Nanobody substitutions at the surface of RsfS

The binder covers a face of bacterial ribosomal silencing factor RsfS where strands, neighboring loops and a helix present a mix of aromatic, aliphatic and charged side chains. The binder is a nanobody, numbered sequentially rather than by an antibody scheme. All structures and outcomes here come from prediction, not measurement.

Target sequence: MPRRPASLDVVHSAALAAHSKKARDPVALDLRDLKGVADYFFICSASSEVQVKAVAEAIEDKLRSLGARPWHVEGREGRRWVLLDYVDVVVHVFHEKTREYYMLDRLWGDARSVDLGLDDAD

Starting binder, the first working design: QWQLVESGGGLVQAGGSLRLSCTASGFTSDISLTGWYRQTAGNEREWVAFIIGLRFLLYADSVKGRFTISRDNAKNTVYLQMNSLKPEDTAVYYCATMSADYDEGISWGQGTPVTVSS

Here is the predicted structure of the unmutated complex.
Amino acid sequence: MPRRPASLDVVHSAALAAHSKKARDPVALDLRDLKGVADYFFICSASSEVQVKAVAEAIEDKLRSLGARPWHVEGREGRRWVLLDYVDVVVHVFHEKTREYYMLDRLWGDARSVDLGLDDAD
Amino acid sequence: QWQLVESGGGLVQAGGSLRLSCTASGFTSDISLTGWYRQTAGNEREWVAFIIGLRFLLYADSVKGRFTISRDNAKNTVYLQMNSLKPEDTAVYYCATMSADYDEGISWGQGTPVTVSS
Repeated sequence: MPRRPASLDVVHSAALAAHSKKARDPVALDLRDLKGVADYFFICSASSEVQVKAVAEAIEDKLRSLGARPWHVEGREGRRWVLLDYVDVVVHVFHEKTREYYMLDRLWGDARSVDLGLDDAD
Repeated sequence: QWQLVESGGGLVQAGGSLRLSCTASGFTSDISLTGWYRQTAGNEREWVAFIIGLRFLLYADSVKGRFTISRDNAKNTVYLQMNSLKPEDTAVYYCATMSADYDEGISWGQGTPVTVSS
């Protein structure tokens, strides 16, 4: 039985999967110092509803190959914002217009960014 | 087609309480990403409280410990319980949600005014 992957490994895997589908503006927020939240949020954007779906599916497929299944999923049908809740890591895939309104990475302004290690694309 | 209806605002004495409701109706009834904002005259709307999915509740520092956001999926409604109200909480309160249709941007209600007298 495979072990649950470390939450930071989940973040990096989600980021690579999102990058493979040309997701924009990836951000990972370290929330471990904040009570009652997850360890990390991973947030990225897509330019169309079709791309939101493709990014979310790529992330799910990648994390499944590591033995991770989401505890909760929301927004899959709307494709404006998809939430994939892996308990310690929460993935947000936004249509870019939706992200402008919510600005989730600003809501967590005290959180530190995680170095995603992506190449110079970002 | 769907719409958001805010209610529960009014005039209240400082130290009092109000409960605001935001009910979504229409084609998609899931309120999975919902926020409360408020606006005073001459200022931009400011974020107040946010509920994300089932378990992430976020509050602006100015309302922490006094306001509580909650969600009732059966009624497709998000609540903002506002306790220990202060005159500076006077504003028009708006809810916004994104779990609805793939139409433009974010959906706003008409706003519900709250006045807190000193």

Q: Estimate whether I106L improves, impairs, or maintains binding.

A: Likely improves. This CDR3 position keeps target Y102 but loses target Y101, while binder Y102 gains contact with target K97. The change in branching may let the loop settle differently. I106L enters the working design.

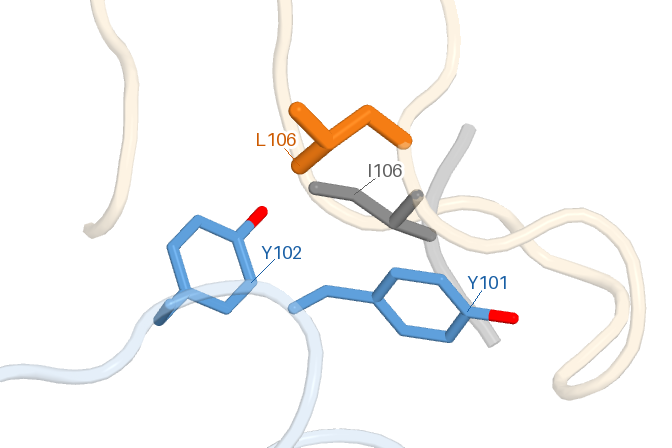
I106L beside target Y101 and Y102, with the old side chain gray, the new one orange and target residues blue. Throughout, dashed lines are the polar contacts of just the one model drawn; the text follows the consensus of the predictions, so the two can differ.

Q: Rate D30H with R55F: helps, hurts, or neutral?

A: Predicted to hurt greatly. No reliable pose emerges. In CDR2, R55 forms a salt bridge with target D85 and a hydrogen bond to the backbone of target V87. Phenylalanine can make neither, although D30H may also contribute.

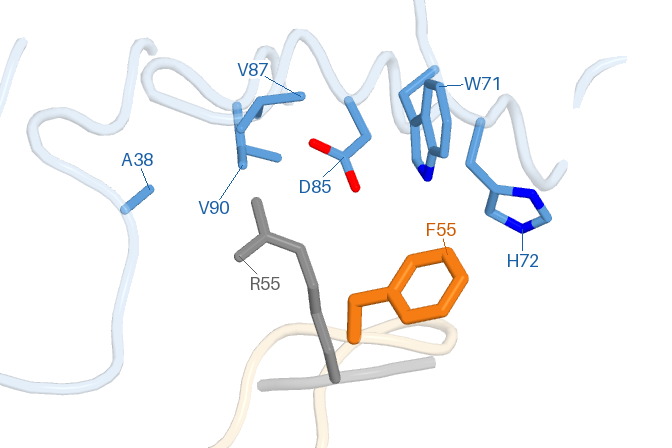
R55F near target W71, D85 and V87.

Q: Is the D30I, S99G design a poorer binder than the working design?

A: No, it is predicted to be about equivalent. D30I removes a CDR1 negative charge near target E74, while S99G loses a CDR3 backbone hydrogen bond to target R80. These effects may cancel. Neither substitution is kept.

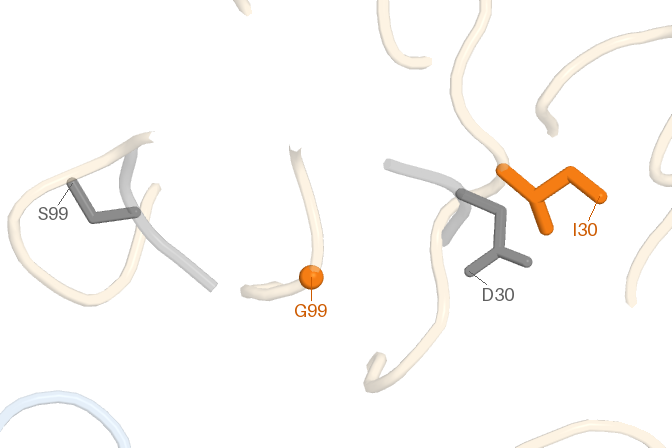
S99G and D30I, with the old binder overlaid on the new pose and no target residue close enough to draw.

Q: Could you estimate whether G53N, L58H and Y102E together strengthen, weaken or preserve binding?

A: They weaken it greatly, by this prediction. The pose becomes uncertain. Binder L58 normally lies against target L107 and W108, a greasy patch less suited to histidine. Binder Y102 hydrogen-bonds to target E49, which glutamate could repel.

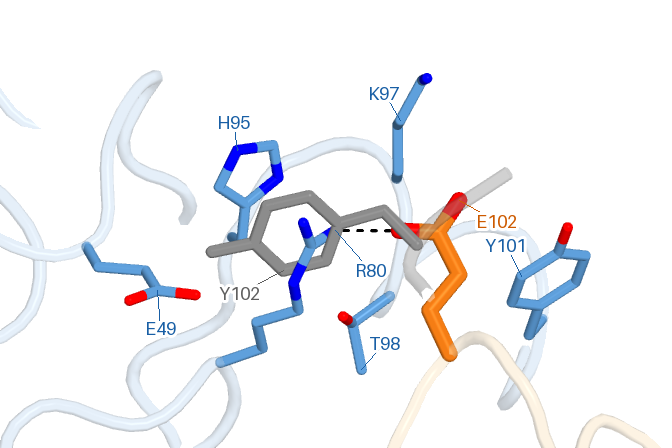
Binder Y102E near target E49, R80, H95 and K97.

Q: Is combining L33Y, L54S and A100N expected to be affinity-enhancing or affinity-reducing?

A: Expected to be neither. In a shifted pose, binder Y33 hydrogen-bonds to target H92, and binder N100 to the target backbone at G75 and R79 through W81. However, L54S gives up packing against target W71 and H72, and binder F50 and M98 leave target Y102. New polar contacts may merely offset lost packing, and the working design stands.

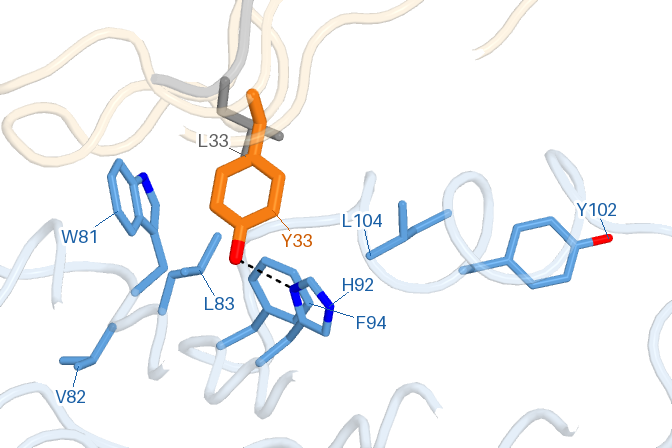
L33Y among target W81, L83, H92 and F94.

Q: What's the predicted effect of S32Y, F50Y and F56R on binding?

A: Negative. The binder cannot be placed with confidence. Its F56 ordinarily sits among target V37, A38, F41 and V90, where burying arginine's charge would probably be costly. Tyrosine at binder position 32 might also crowd target E74 and W81.

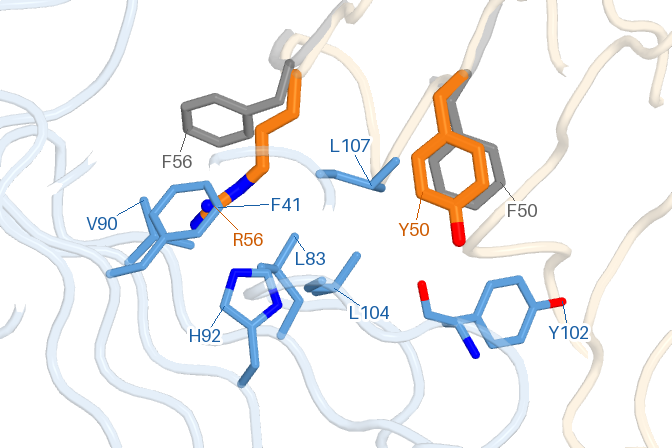
F56R and F50Y overlaid on the earlier pose, near target F41, V90, Y102 and L107.

Q: Estimate whether L33I with L106F improves, impairs, or maintains binding.

A: Likely improves. In CDR1, I33 rests against target W81 and Y102. Binder F106 also meets that tyrosine, and binder G105 gains a backbone hydrogen bond to it. Better aromatic packing may outweigh losses elsewhere, including the bond from binder S32 to target E74. Both substitutions are carried forward.

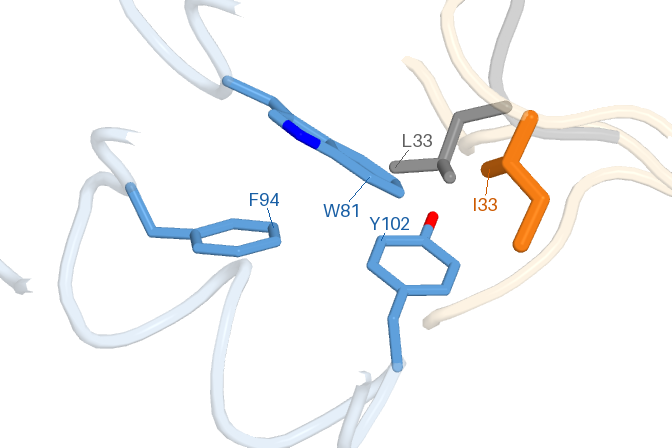
L33I beside target W81, F94 and Y102.

Q: Rate G53H, M98V and A100W together: helps, hurts, or neutral?

A: Predicted to hurt severely. There is no dependable pose. Valine may fall short of target W81 and Y102, which binder M98 reaches, while the two new rings may not fit where glycine and alanine sit.

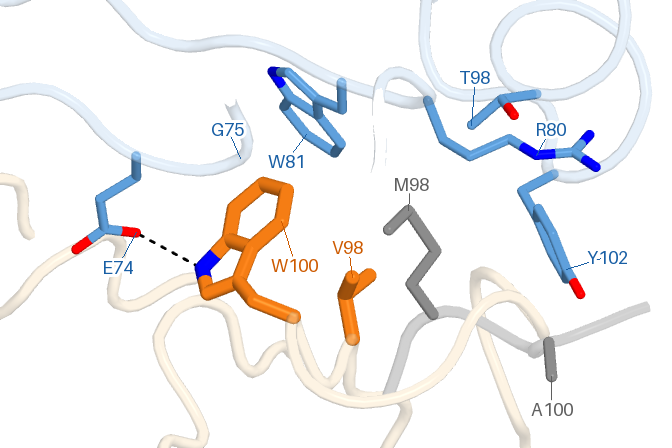
M98V and A100W near target R80, W81 and Y102.

Q: Is the S29R, I31L, G53K design a poorer binder than the working design?

A: Yes, it is predicted to be much poorer. Its placement is unresolved. The original residues at most graze the target, so lost contacts explain little. Binder position 53, beside target E74 and L83, may need glycine's small size or flexibility.

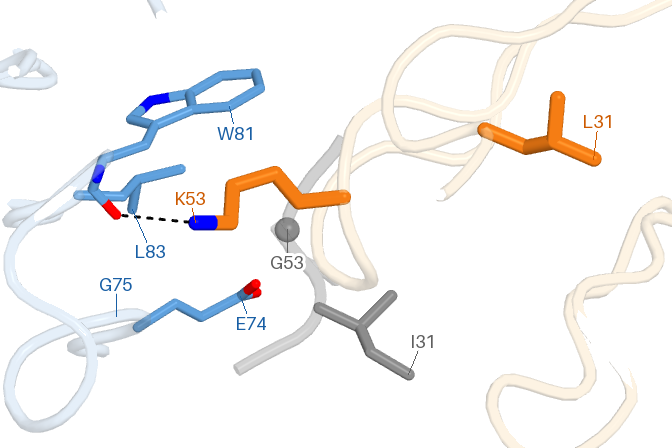
G53K and I31L near target E74, W81 and L83.

Q: Could you estimate whether S32H, F50Y and R55P together strengthen, weaken or preserve binding?

A: They weaken it sharply, by this prediction. No convincing complex forms. Proline cannot replace the salt bridge from binder R55 to target D85 and may distort CDR2. The other substitutions could disturb packing against target W81 and L107.

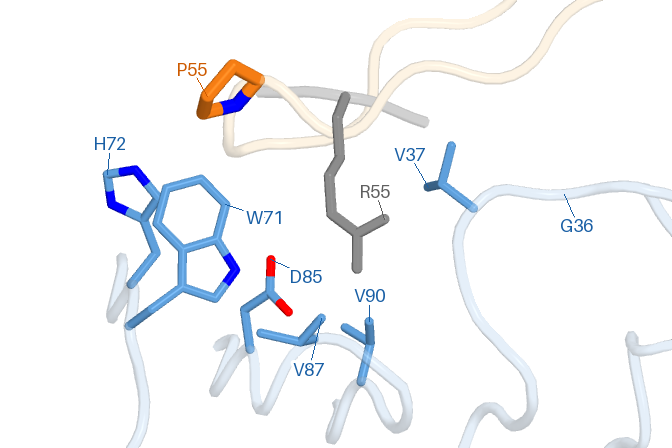
R55P near target V37, W71, D85 and V87.

Q: Is D30R expected to be affinity-enhancing or affinity-reducing?

A: Expected to be strongly reducing. The pose is unreliable, even though a positive charge near target E74 looks attractive. In the current working design, D30 hydrogen-bonds to the backbone of target G75, and that contact may matter in this particular arrangement.

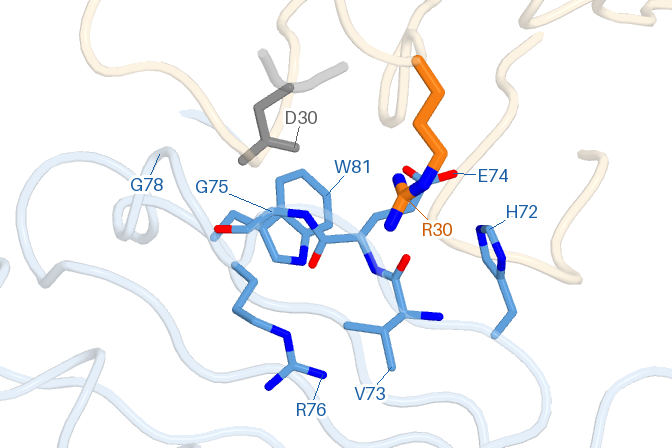
D30R overlaid on the earlier pose, near target E74 and G75.

Q: What's the predicted effect of T97I with E104W on binding?

A: Negative. The new CDR3 tryptophan lies against target R80, H95, K97 and T98, but binder I97 makes no steady contact. Meanwhile, binder I33, R71 and S99 lose their links to target Y102, E74 and R80, respectively. The added packing apparently fails to repay those losses.

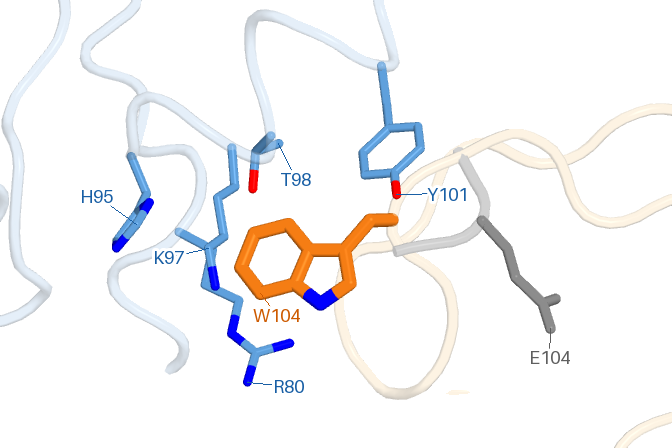
E104W near target R80, H95, K97 and T98, with the old binder overlaid on the new pose.

Q: Estimate whether combining S32I, L54Q and T97L improves, impairs, or maintains binding.

A: Likely impairs, by a wide margin. The model settles on no clear pose. Glutamine puts a polar group where binder L54 meets target W71 and H72, and isoleucine may be too bulky beside target W81. Their separate effects are unknown.

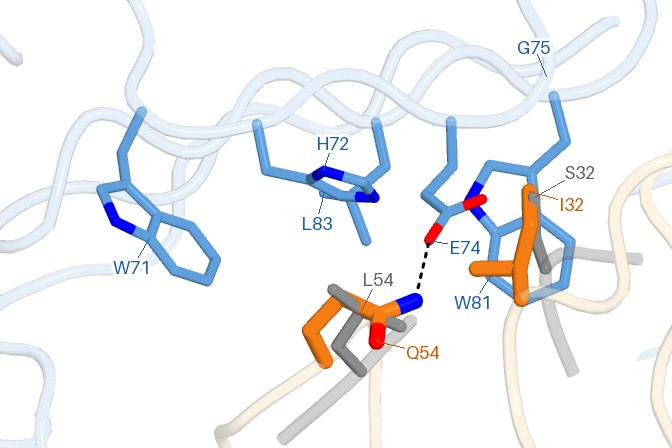
S32I and L54Q near target W71, H72 and W81.

Q: Rate R55V, T97M and F106M together: helps, hurts, or neutral?

A: Predicted to hurt badly. With no trustworthy pose, the old contacts offer the clues. Valine cannot reproduce arginine's bonds to target D85 and the backbone of target V37 and V87, and F106M removes a ring from beside target Y102.

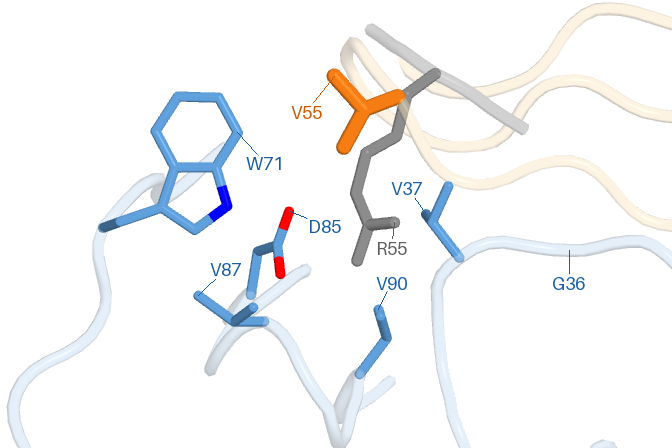
R55V near target V37, W71, D85 and V87.

Q: Is the S29R, Y102S design a poorer binder than the working design?

A: Yes, far poorer in the prediction. Its position on the target is uncertain. Serine is probably too short to replace binder Y102, which hydrogen-bonds to target E49 and leans on target R80, H95 and K97. Binder S29 has no steady contact, but arginine there could also contribute.

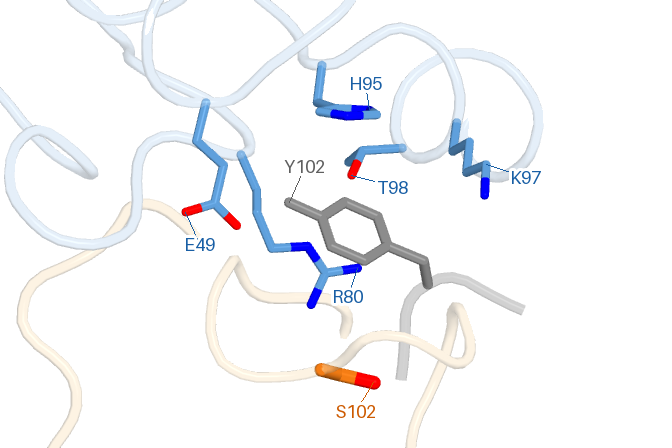
Binder Y102S overlaid on the earlier pose, near target E49, R80, H95 and K97.

Q: Could you estimate whether D30R, Y102S and F106L together strengthen, weaken or preserve binding?

A: They weaken it greatly, by this prediction. No credible pose results. The substitutions alter the partners of target G75, E49 and Y102 at once, plausibly loosening both CDR1 and CDR3.

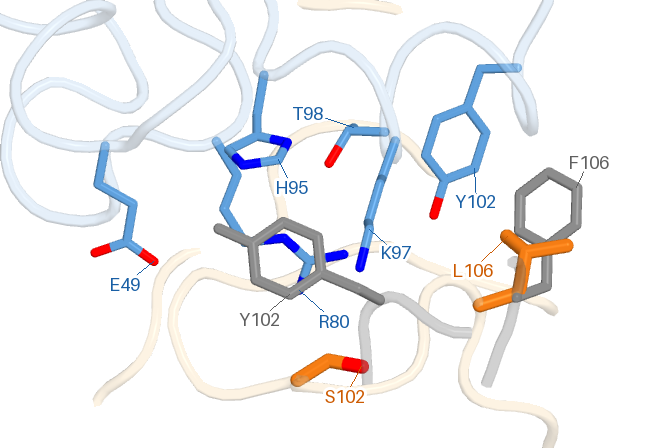
Binder Y102S and F106L overlaid on the earlier pose, near target E49, R80 and Y102.

Q: Is I33L expected to be affinity-enhancing or affinity-reducing?

A: Expected to be reducing. Leucine keeps target W81 but loses target Y102. Binder R55 also loses its bond to the backbone of target V37, although binder M98 gains target T98. Isoleucine's shape seems to suit this pose better, and it stays.

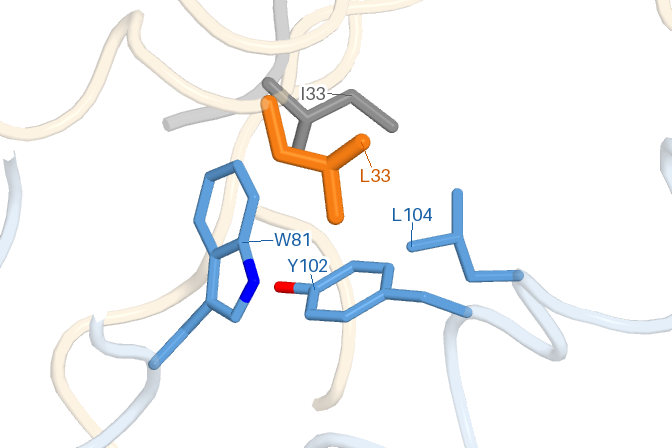
I33L beside target W81, Y102 and L104.

Q: What's the predicted effect of S99R with Y102R on binding?

A: Negative, and strongly so. The complex is poorly defined. Both original CDR3 residues contact target R80, and the tyrosine also touches target K97, so two arginines may be repelled by this positive patch.

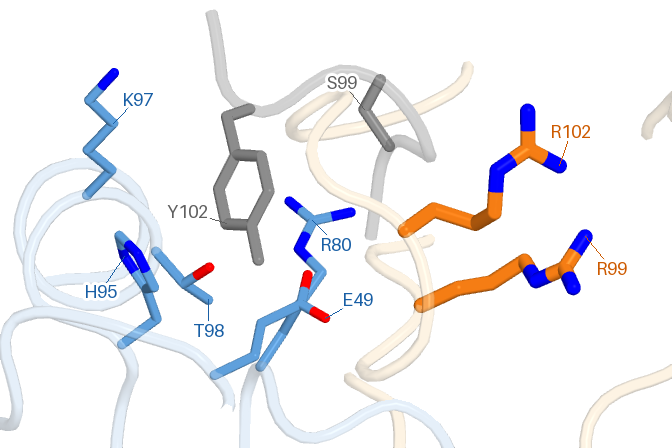
Binder Y102R and S99R overlaid on the earlier pose, near target E49, R80 and K97.

Q: Estimate whether combining D30R, I33L and F56I improves, impairs, or maintains binding.

A: Likely improves. The pose shifts, with binder I56 keeping target F41 and V90, binder L33 reaching target W81 and Y102, and binder R30 only brushing target E74. Framework Y37 now lies against target Y102 and hydrogen-bonds to its backbone. Target E74 regains its bond with binder S32 but loses its salt bridge with binder R71.

D30R and I33L each fare worse alone, so the smaller side chain at binder position 56 may permit a pose that accommodates them. F56I is not tested alone, however, and the credit belongs to the combination. All three are kept.

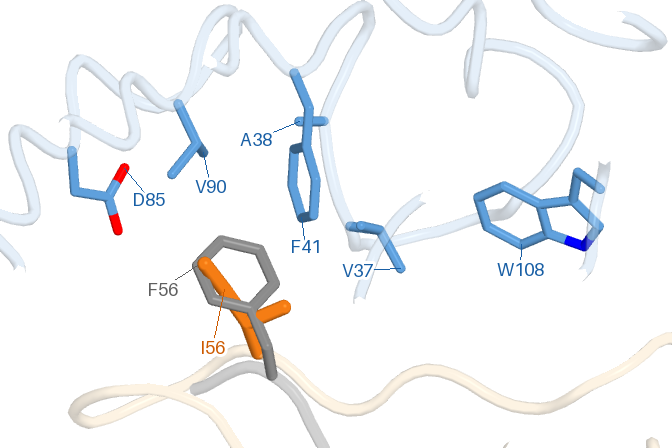
F56I near target V37, F41, V90 and W108.

This last design is the best overall, differing from the start by D30R, F56I and I106F. It is predicted to bind far better than the start, with moderate confidence in the modelled interface.

Final binder: QWQLVESGGGLVQAGGSLRLSCTASGFTSRISLTGWYRQTAGNEREWVAFIIGLRILLYADSVKGRFTISRDNAKNTVYLQMNSLKPEDTAVYYCATMSADYDEGFSWGQGTPVTVSS

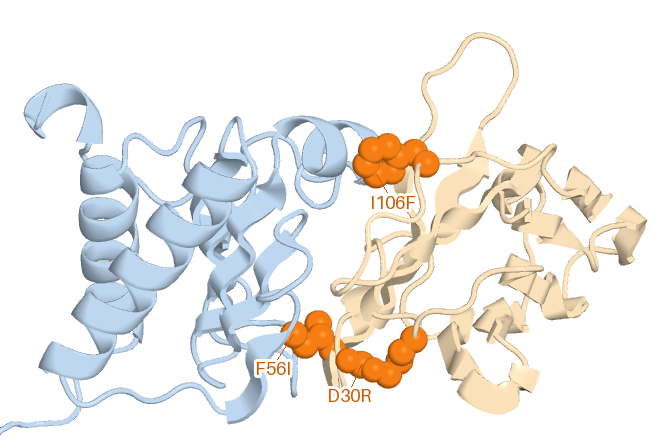
The final complex, with the target pale blue, the binder pale orange and side chains that differ from the start as orange spheres.

The predictions favor hydrophobic cover for target W81 and Y102, supplied by binder M98 and by leucine or isoleucine at position 33, depending on the pose. Binder Y37 and F106 add aromatic rings against the target helix. In CDR2, they favor R55 paired with target D85, flanked by nonpolar residues at 54, 56 and 58 that cover target W71, F41, V90 and V37.

Less directly, since the evidence comes from combined substitutions, they favor keeping binder positions 32 and 53 small and retaining binder Y102, although that tyrosine is not among the final pose's main contacts. They argue against replacing R55, putting charge into the hydrophobic patch, or adding bulk at the expense of existing contacts. Arginine at binder position 30 is favored only together with L33 and I56, in the shifted pose.